# Mutating an antibody Fv against pantothenate synthetase

The target was a protein annotated as pantothenate synthetase from Actinomycetes, possibly a single domain of it.

Target sequence: MKFIVEVAFPLEPFNTYVRKGTAGAKIGEVLGAIKPEVMYFTDNGVGRGALMIVEVDSASQVPHVTEPLMLNFDASVHYRVAMAPEELQSAGLERYAAG

Starting Fv: VH: EVQLQESGPSLVKPSQTLSLTCSVTGDSITNGSWSWIRKFPGNKLEYMGYINNYGNTGYHPSLKSRISITRDTSKNQYYLQLNSVTTEDTATYYCASVDAEVWGAGTTVTVSS VL: DIVLTQSPATLSVTPGDSVSLSCRASQSIHSQLHWYQQKSHESPRLLIKYAKTLESGIPSRFSGSGSGTDFTLSINSVETEDFGMYFCQQDYDDLDTFGGGTKLEIK

Co-folded model of the target and the binder:
Amino acid sequence: MKFIVEVAFPLEPFNTYVRKGTAGAKIGEVLGAIKPEVMYFTDNGVGRGALMIVEVDSASQVPHVTEPLMLNFDASVHYRVAMAPEELQSAGLERYAAG
Amino acid sequence: EVQLQESGPSLVKPSQTLSLTCSVTGDSITNGSWSWIRKFPGNKLEYMGYINNYGNTGYHPSLKSRISITRDTSKNQYYLQLNSVTTEDTATYYCASVDAEVWGAGTTVTVSS
Amino acid sequence: DIVLTQSPATLSVTPGDSVSLSCRASQSIHSQLHWYQQKSHESPRLLIKYAKTLESGIPSRFSGSGSGTDFTLSINSVETEDFGMYFCQQDYDDLDTFGGGTKLEIK
Repeated sequence: MKFIVEVAFPLEPFNTYVRKGTAGAKIGEVLGAIKPEVMYFTDNGVGRGALMIVEVDSASQVPHVTEPLMLNFDASVHYRVAMAPEELQSAGLERYAAG
Repeated sequence: EVQLQESGPSLVKPSQTLSLTCSVTGDSITNGSWSWIRKFPGNKLEYMGYINNYGNTGYHPSLKSRISITRDTSKNQYYLQLNSVTTEDTATYYCASVDAEVWGAGTTVTVSS
Repeated sequence: DIVLTQSPATLSVTPGDSVSLSCRASQSIHSQLHWYQQKSHESPRLLIKYAKTLESGIPSRFSGSGSGTDFTLSINSVETEDFGMYFCQQDYDDLDTFGGGTKLEIK
């Protein structure tokens, strides 16, 4: 099951990591734990943020994605289900075409 | 394995400048960020400041007017300079990585006439 | 300044007892709280980082909990090697601060 994960980083502790020169190591540690399929740093409407695609087997694995972000960066994390084109195609949408 | 060793005088007179050296072995100092921390008599710890992997510094506001942290990458050393010391600067001085995961052994400095 | 208040100042216990040490921050520091042990004539040693993460090589009888303003270091079944000073430290901003320490001593 894939999720689109949207991350917002508060100014602290991130700014402190930047000033102390530890931000790169911290980001690397967190990405090594999460192993996203795709990730970009981007503005998520509130400044410093990231967008990633992750795959998990069950809902109980969602904290393995969200906790490293929250604990290391004090991040706000939002996620939603994502479907690949093949998954949409397998949904049987023809059943709704009666008419 | 990264190791840190403090060196410098054990006695400094009031109004003089305290100068300490931290020698780093096991990695280049440009691959990390480094700090000075001191422990006062009575076991109070104070984070004095840091020098990051780019050579930029940050200092405790109460020390900002008289502290300087510098480095010499060719010697793999970084330095503490504390001007205009008083007896209240008597402490054990530690060098440490900026995340304080690795510490030197510490050096005790007494400020006395 | 973010002030960290540790309590109690001294904790007297018998080996085998389980204990909890408190650290309270003057404002929320989320999970940016770290715990150190310092024995006599030694430099401080990191025990717990980010409130809950046990540092490599530290015995599992140590654990940390809390977030925001209230944090706890727990030692399950104190051993004779555990006596000494314990400090909390925050790095939420550039002005790192330490708590005043808790002395863990033999009863």

The site was mostly helical, comprising Pro13, Thr16, Tyr17, Arg19, Lys20, Thr22, Lys26, Glu29 and Met70 to Phe73, plus loop residues Glu12, Gly21 and Asp74. Target residues carry no prefix, while H: and L: mark the antibody's heavy and light chains, each numbered sequentially.

All structures and binding outcomes here were predictions from modeled interfaces, not measurements. Each round mutated the working design, the best so far, and was compared with it.

## Round 1: H:Tyr50Leu, L:Tyr50Trp and L:Tyr92Ser

These mutations left the score about level and were not kept. In CDR-L2, tryptophan lost the tyrosine's hydrogen bond to Lys26 but lay against Ala25, Lys26 and Glu29. The smaller H:Leu50 and L:Ser92 gave up packing on Arg19 and Glu12, respectively, while L:Ser31 gained hydrogen bonds to Lys26 and Asn72. Gains and losses may have cancelled.

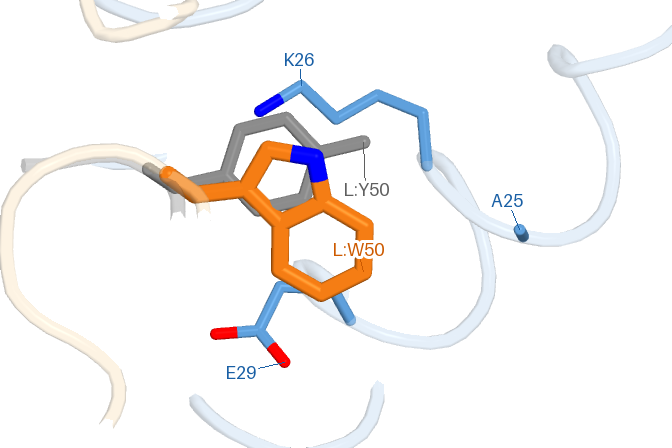
L:Tyr50Trp near Ala25, Lys26 and Glu29, with the old binder laid onto the new pose (old side chain gray, new orange, target blue). Each close-up shows one of several predicted models, with close polar atoms joined by dashes; only those that persist from model to model count as bonds in the text.

## Round 2: L:His30Lys and L:Tyr50Met

Predicted binding was essentially unchanged, so the working design stood. Lysine in CDR-L1 turned a hydrogen bond with Asp74 into a salt bridge. Methionine, lacking a hydroxyl, lost Lys26 and only grazed Tyr17, Leu71 and Asn72, and L:Gln32 lost its hydrogen bond to Tyr17.

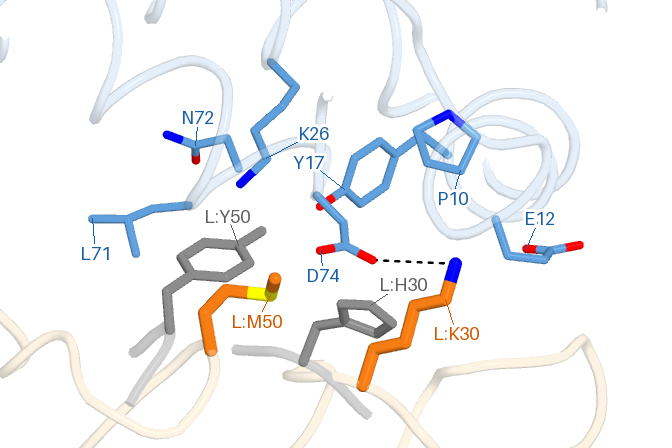
L:His30Lys and L:Tyr50Met with Tyr17, Lys26, Leu71, Asn72 and Asp74.

## Round 3: H:Ser33Tyr and L:Tyr50Lys

This variant was a poorer predicted binder and was dropped. It could not be placed reliably, so explanations are tentative. Tyrosine may have been too bulky where H:Ser33, in CDR-H1, hydrogen-bonded to the Lys20 backbone, or the new lysine may have repelled Lys26.

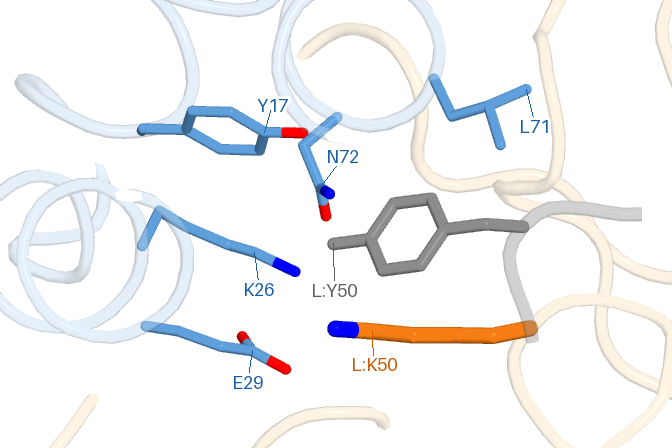
L:Tyr50Lys with Tyr17, Lys26, Glu29, Leu71 and Asn72.

## Round 4: H:Asn52Tyr and L:Tyr92Phe

The pair was inferior by the score and was discarded. H:Asn52, in CDR-H2, had hydrogen-bonded to the Arg19 backbone and rested against Lys20, while L:Tyr92 had packed on Glu12. A large ring might not fit the asparagine's place, but no dependable pose emerged to show this.

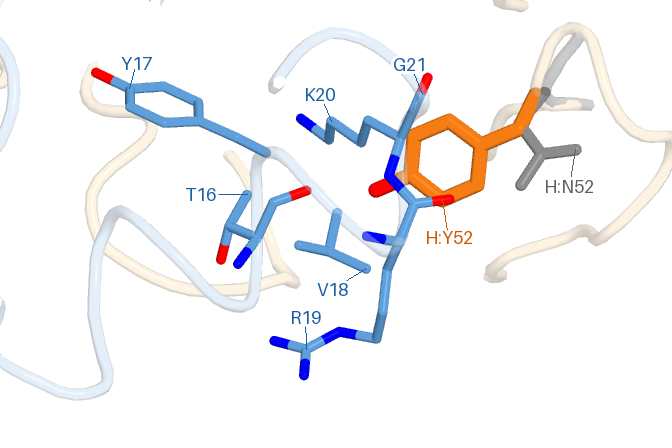
H:Asn52Tyr near Arg19, Lys20 and Gly21, with the variant laid onto the earlier pose.

## Round 5: H:Asn52Leu and L:Ser31Asn

A poorer predicted binder resulted, and neither mutation was kept. Its pose was uncertain. Leucine resembles asparagine in size, but its side chain cannot hydrogen-bond to the Arg19 backbone. Both replacements of H:Asn52 removed the amide, a plausible shared cause, although changing L:Ser31, which had skimmed Leu71, could also have mattered.

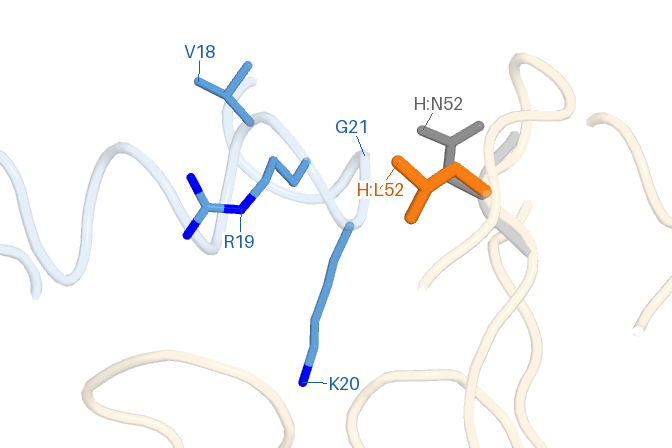
H:Asn52Leu near Arg19, Lys20 and Gly21, with the variant laid onto the earlier pose.

## Round 6: L:Asp94Arg and L:Asp96Tyr

By the score, this variant was inferior, and it was set aside. In CDR-L3, L:Asp94 had formed a salt bridge with Arg19 and hydrogen bonds with Thr16, and L:Asp96 had paired with Lys20. No trustworthy pose was found, but removing both acids and adding a positive charge probably suited this basic patch badly.

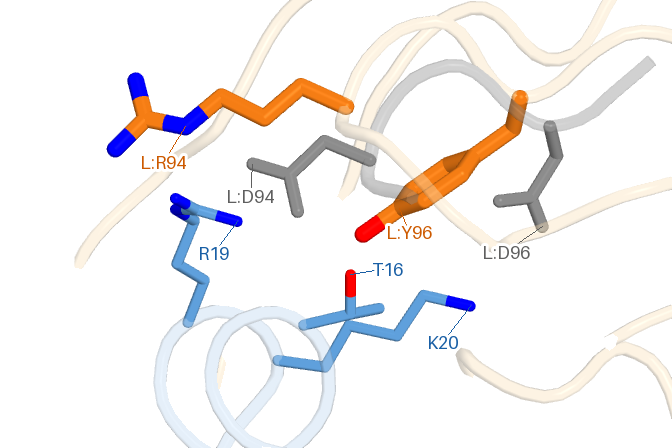
L:Asp94Arg and L:Asp96Tyr with Thr16, Arg19 and Lys20.

## Round 7: L:Tyr50Asn and L:Asp94Glu

The variant scored about the same and was not adopted. Asparagine exchanged the Lys26 contacts for a hydrogen bond to Asn72. Glutamate lost the hydrogen bonds to Thr16 but kept the Arg19 salt bridge, suggesting that charge mattered more here than exact length.

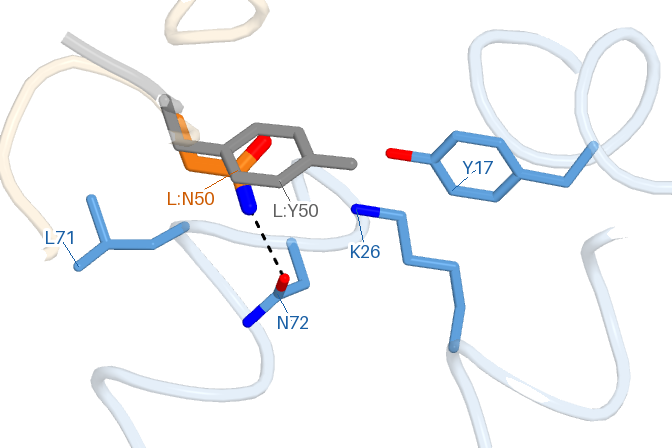
L:Tyr50Asn with Tyr17, Lys26, Leu71 and Asn72.

## Round 8: H:Tyr50Asn and L:Tyr50His

Together these made a poorer predicted binder, so both tyrosines stayed. The heavy-chain ring had covered Arg19 and Lys20, and the light-chain ring had met Lys26. Shrinking both may have removed too much packing, though the pose was too uncertain to tell.

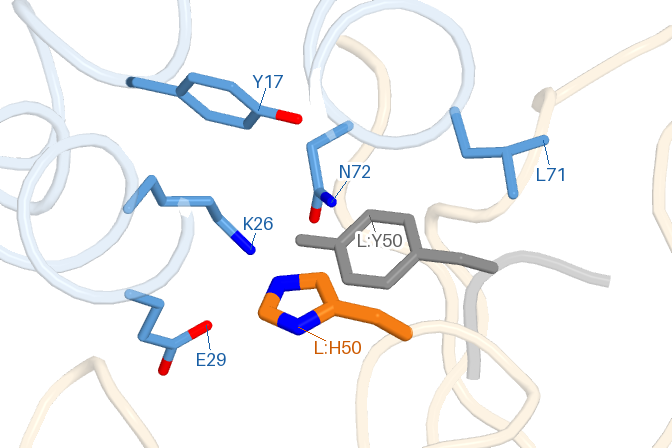
L:Tyr50His with Tyr17, Lys26, Glu29, Leu71 and Asn72.

## Round 9: L:Ser31His and L:Asp91Glu

This pair was superior by the score and entered the working design. Histidine packed against Leu71, which serine had only brushed. In CDR-L3, aspartate had scarcely reached Thr16 and Lys20, whereas glutamate, one carbon longer, lay against Tyr17 and formed a salt bridge with Lys20. L:Tyr50 also shifted its packing from Lys26 to Leu71 and Asn72. Extra reach at either position could explain the gain.

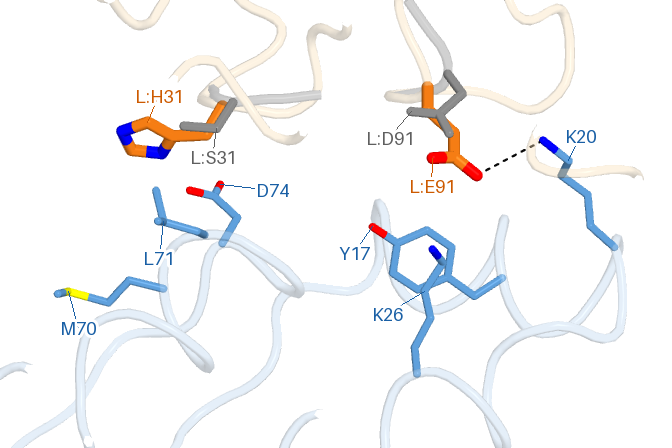
L:Ser31His and L:Asp91Glu with Tyr17, Lys20, Lys26 and Leu71.

## Round 10: H:Val98Phe

This mutation made no clear difference to the score, and valine stayed. The CDR-H3 residue packed on Thr22 instead of Lys20, apparently trading one contact for another of similar value.

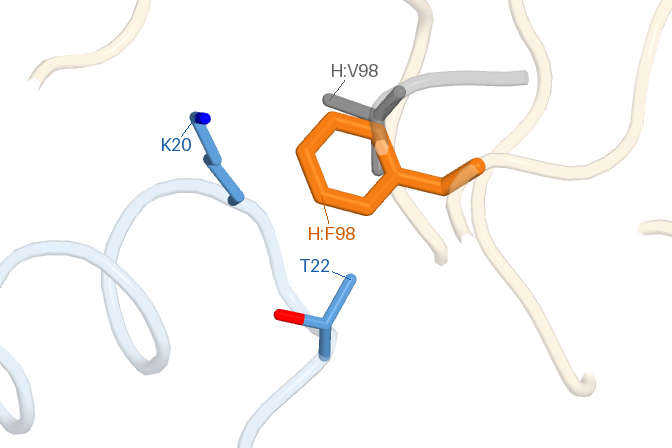
H:Val98Phe with Lys20 and Thr22.

## Round 11: L:His30Lys

Alone, this mutation gave a better predicted binder and was carried forward. Lysine still packed on Asp74 and replaced the hydrogen bond with a salt bridge, which seemingly outweighed L:Tyr92 losing contact with Glu12. In round 2, L:Tyr50Met may have masked this benefit, although the working design also differed then.

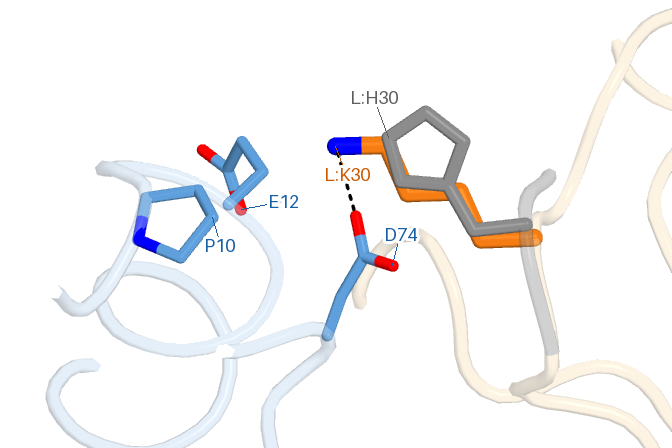
L:His30Lys with Pro10, Glu12 and Asp74.

## Round 12: H:Asn56Ser and L:Asp93Thr

The variant was superior by the score and became the working design. Neither residue at H:56 made steady contact, and L:Thr93 only skimmed Thr16 and Lys20, much as aspartate had skimmed Thr16. However, L:Tyr92 regained its packing on Glu12, and L:Asp94 settled against Arg19. The branched threonine may have helped position these neighbors.

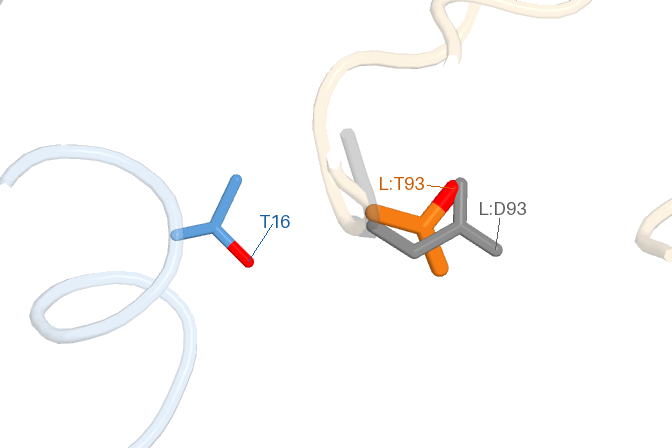
L:Asp93Thr with Thr16.

## Round 13: H:Asn53Ser and L:Thr93Asn

These mutations produced a far poorer predicted binder and were rejected. Serine lost a faint contact with Gly21, and L:Asn93 merely grazed Glu12 and Thr16. The larger changes were indirect. L:Gln32 lost a hydrogen bond to the Asn72 backbone, and L:Glu91 lost both its Tyr17 packing and its salt bridge, which by then was with Lys26.

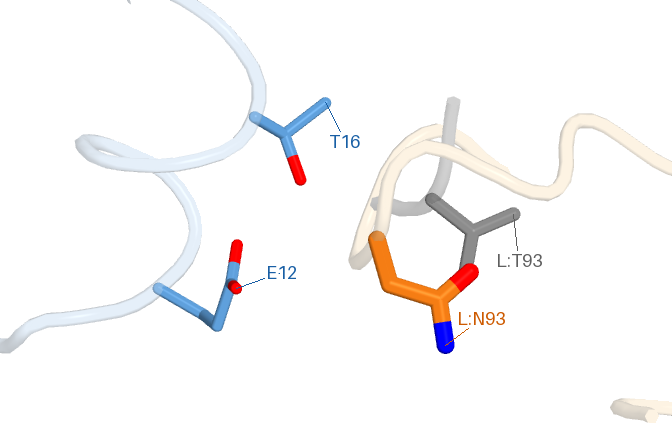
L:Thr93Asn with Glu12 and Thr16.

## Round 14: H:Val98Ala, L:Lys30Glu and L:Glu91Asp

The combination was far inferior by the score and was abandoned. L:Glu30 put a negative charge beside Asp74 in place of a salt bridge, and the shorter L:Asp91 lost its pairing with Lys26 and packing on Tyr17. H:Ala98 swapped packing on Lys20 for a backbone hydrogen bond to it. New hydrogen bonds to Gly21 and Asn72 elsewhere apparently could not offset the spoiled charge pairs.

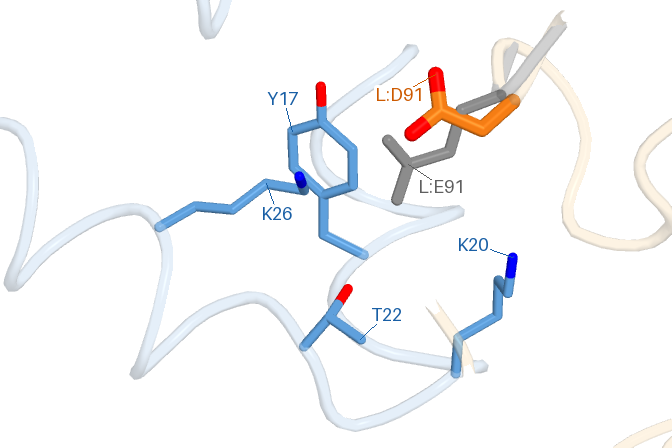
L:Glu91Asp with Tyr17, Lys20, Thr22 and Lys26.

## Round 15: H:Ile29Val, H:Ala100Leu and L:Ile29Val

A better predicted binder emerged, and all three mutations were kept. None of these CDR positions touched the target steadily, before or after. L:Asp94 gained a backbone hydrogen bond to Lys20, perhaps through a subtle loop adjustment, but the contacts did not show which mutation helped.

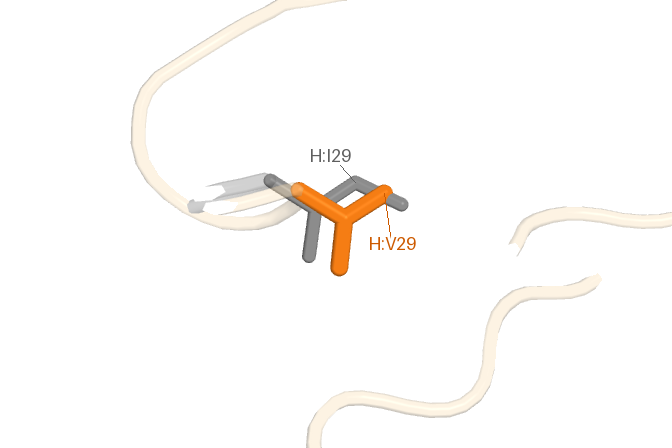
H:Ile29Val, with no target residue close enough to be drawn.

## Round 16: L:His31Ser, L:Lys52Arg and L:Thr93Asp

This variant was a much poorer predicted binder, so the working design remained. Serine gave up histidine's packing on Leu71, while arginine touched Leu71 as lysine had. With aspartate at L:93, L:Tyr92 came away from Glu12 and Pro13, and L:Asp94 stopped packing on Arg19. This mirrored round 12, again suggesting that threonine supported its neighbors.

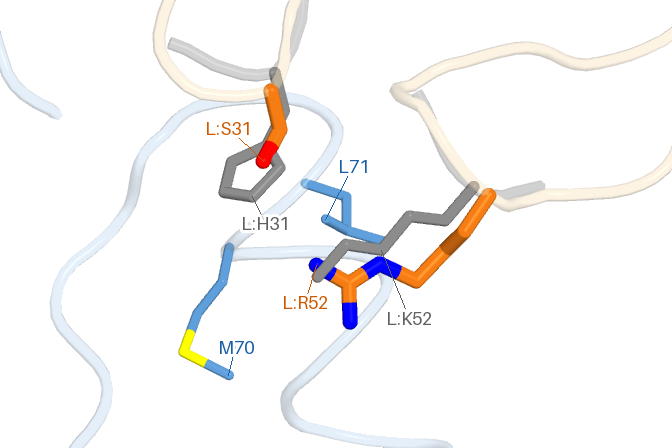
L:His31Ser and L:Lys52Arg with Met70 and Leu71.

## Round 17: L:Glu91Asn

On its own, this mutation was far inferior by the score and was not kept. The shorter, neutral asparagine lost the Lys26 salt bridge and only brushed Thr16 and Lys20, while L:Asp94 lost its backbone hydrogen bond to Lys20. Taken with the aspartate variants, this suggested that the position needed both charge and reach.

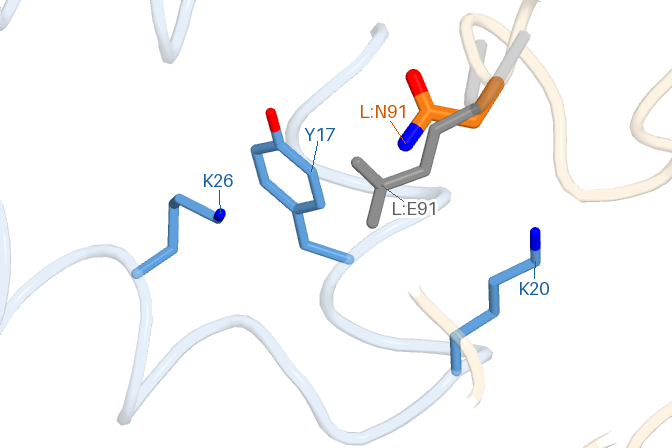
L:Glu91Asn with Tyr17, Lys20 and Lys26.

## The final design

The best design came from round 15. It carried H:Ile29Val, H:Asn56Ser, H:Ala100Leu, L:Ile29Val, L:His30Lys, L:Ser31His, L:Asp91Glu and L:Asp93Thr. It was a far better predicted binder than the start, with a moderately confident modeled interface.

Final Fv: VH: EVQLQESGPSLVKPSQTLSLTCSVTGDSVTNGSWSWIRKFPGNKLEYMGYINNYGSTGYHPSLKSRISITRDTSKNQYYLQLNSVTTEDTATYYCASVDLEVWGAGTTVTVSS VL: DIVLTQSPATLSVTPGDSVSLSCRASQSVKHQLHWYQQKSHESPRLLIKYAKTLESGIPSRFSGSGSGTDFTLSINSVETEDFGMYFCQQEYTDLDTFGGGTKLEIK

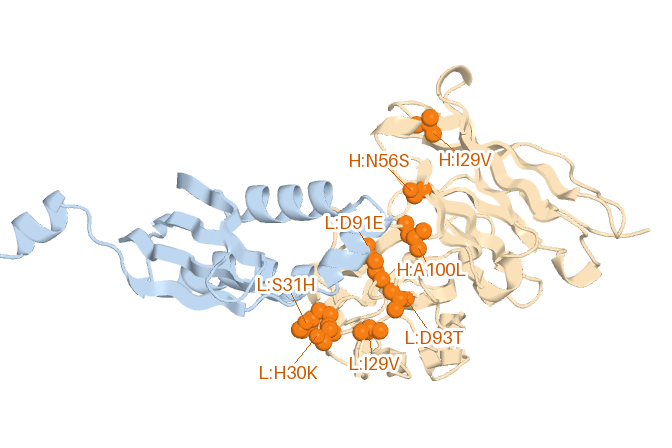
The final complex, with the target pale blue, the binder pale orange and side chains that differ from the start as orange spheres.

## What this target wants from a binder

The predictions favored complementary charges, supplied by the light chain. Glutamate at L:91 reached Lys26, acids at L:94 and L:96 met Arg19 and Lys20, and lysine at L:30 paired with Asp74. Single mutations supported L:Glu91 and L:Lys30 most directly. In the final model, framework residue L:Lys49 also paired with Glu29.

Around these pairs, the models favored histidine at L:31 against Leu71, alongside L:Tyr50 and L:Lys52, and threonine at L:93, next to where L:Tyr92 covered Glu12 and Pro13. L:Gln32 and the compact, polar H:Ser33 and H:Asn52 supplied hydrogen bonds to the target's backbone. L:50 and H:98 tolerated some substitutions without a predicted gain.

The predictions argued against shortening or neutralizing L:Glu91. Less directly, since these changes came in combinations, they disfavored like charges facing Asp74, Arg19 or Lys26, bulky or nonpolar replacements for the heavy chain's hydrogen-bonding residues, and aspartate or asparagine at L:93.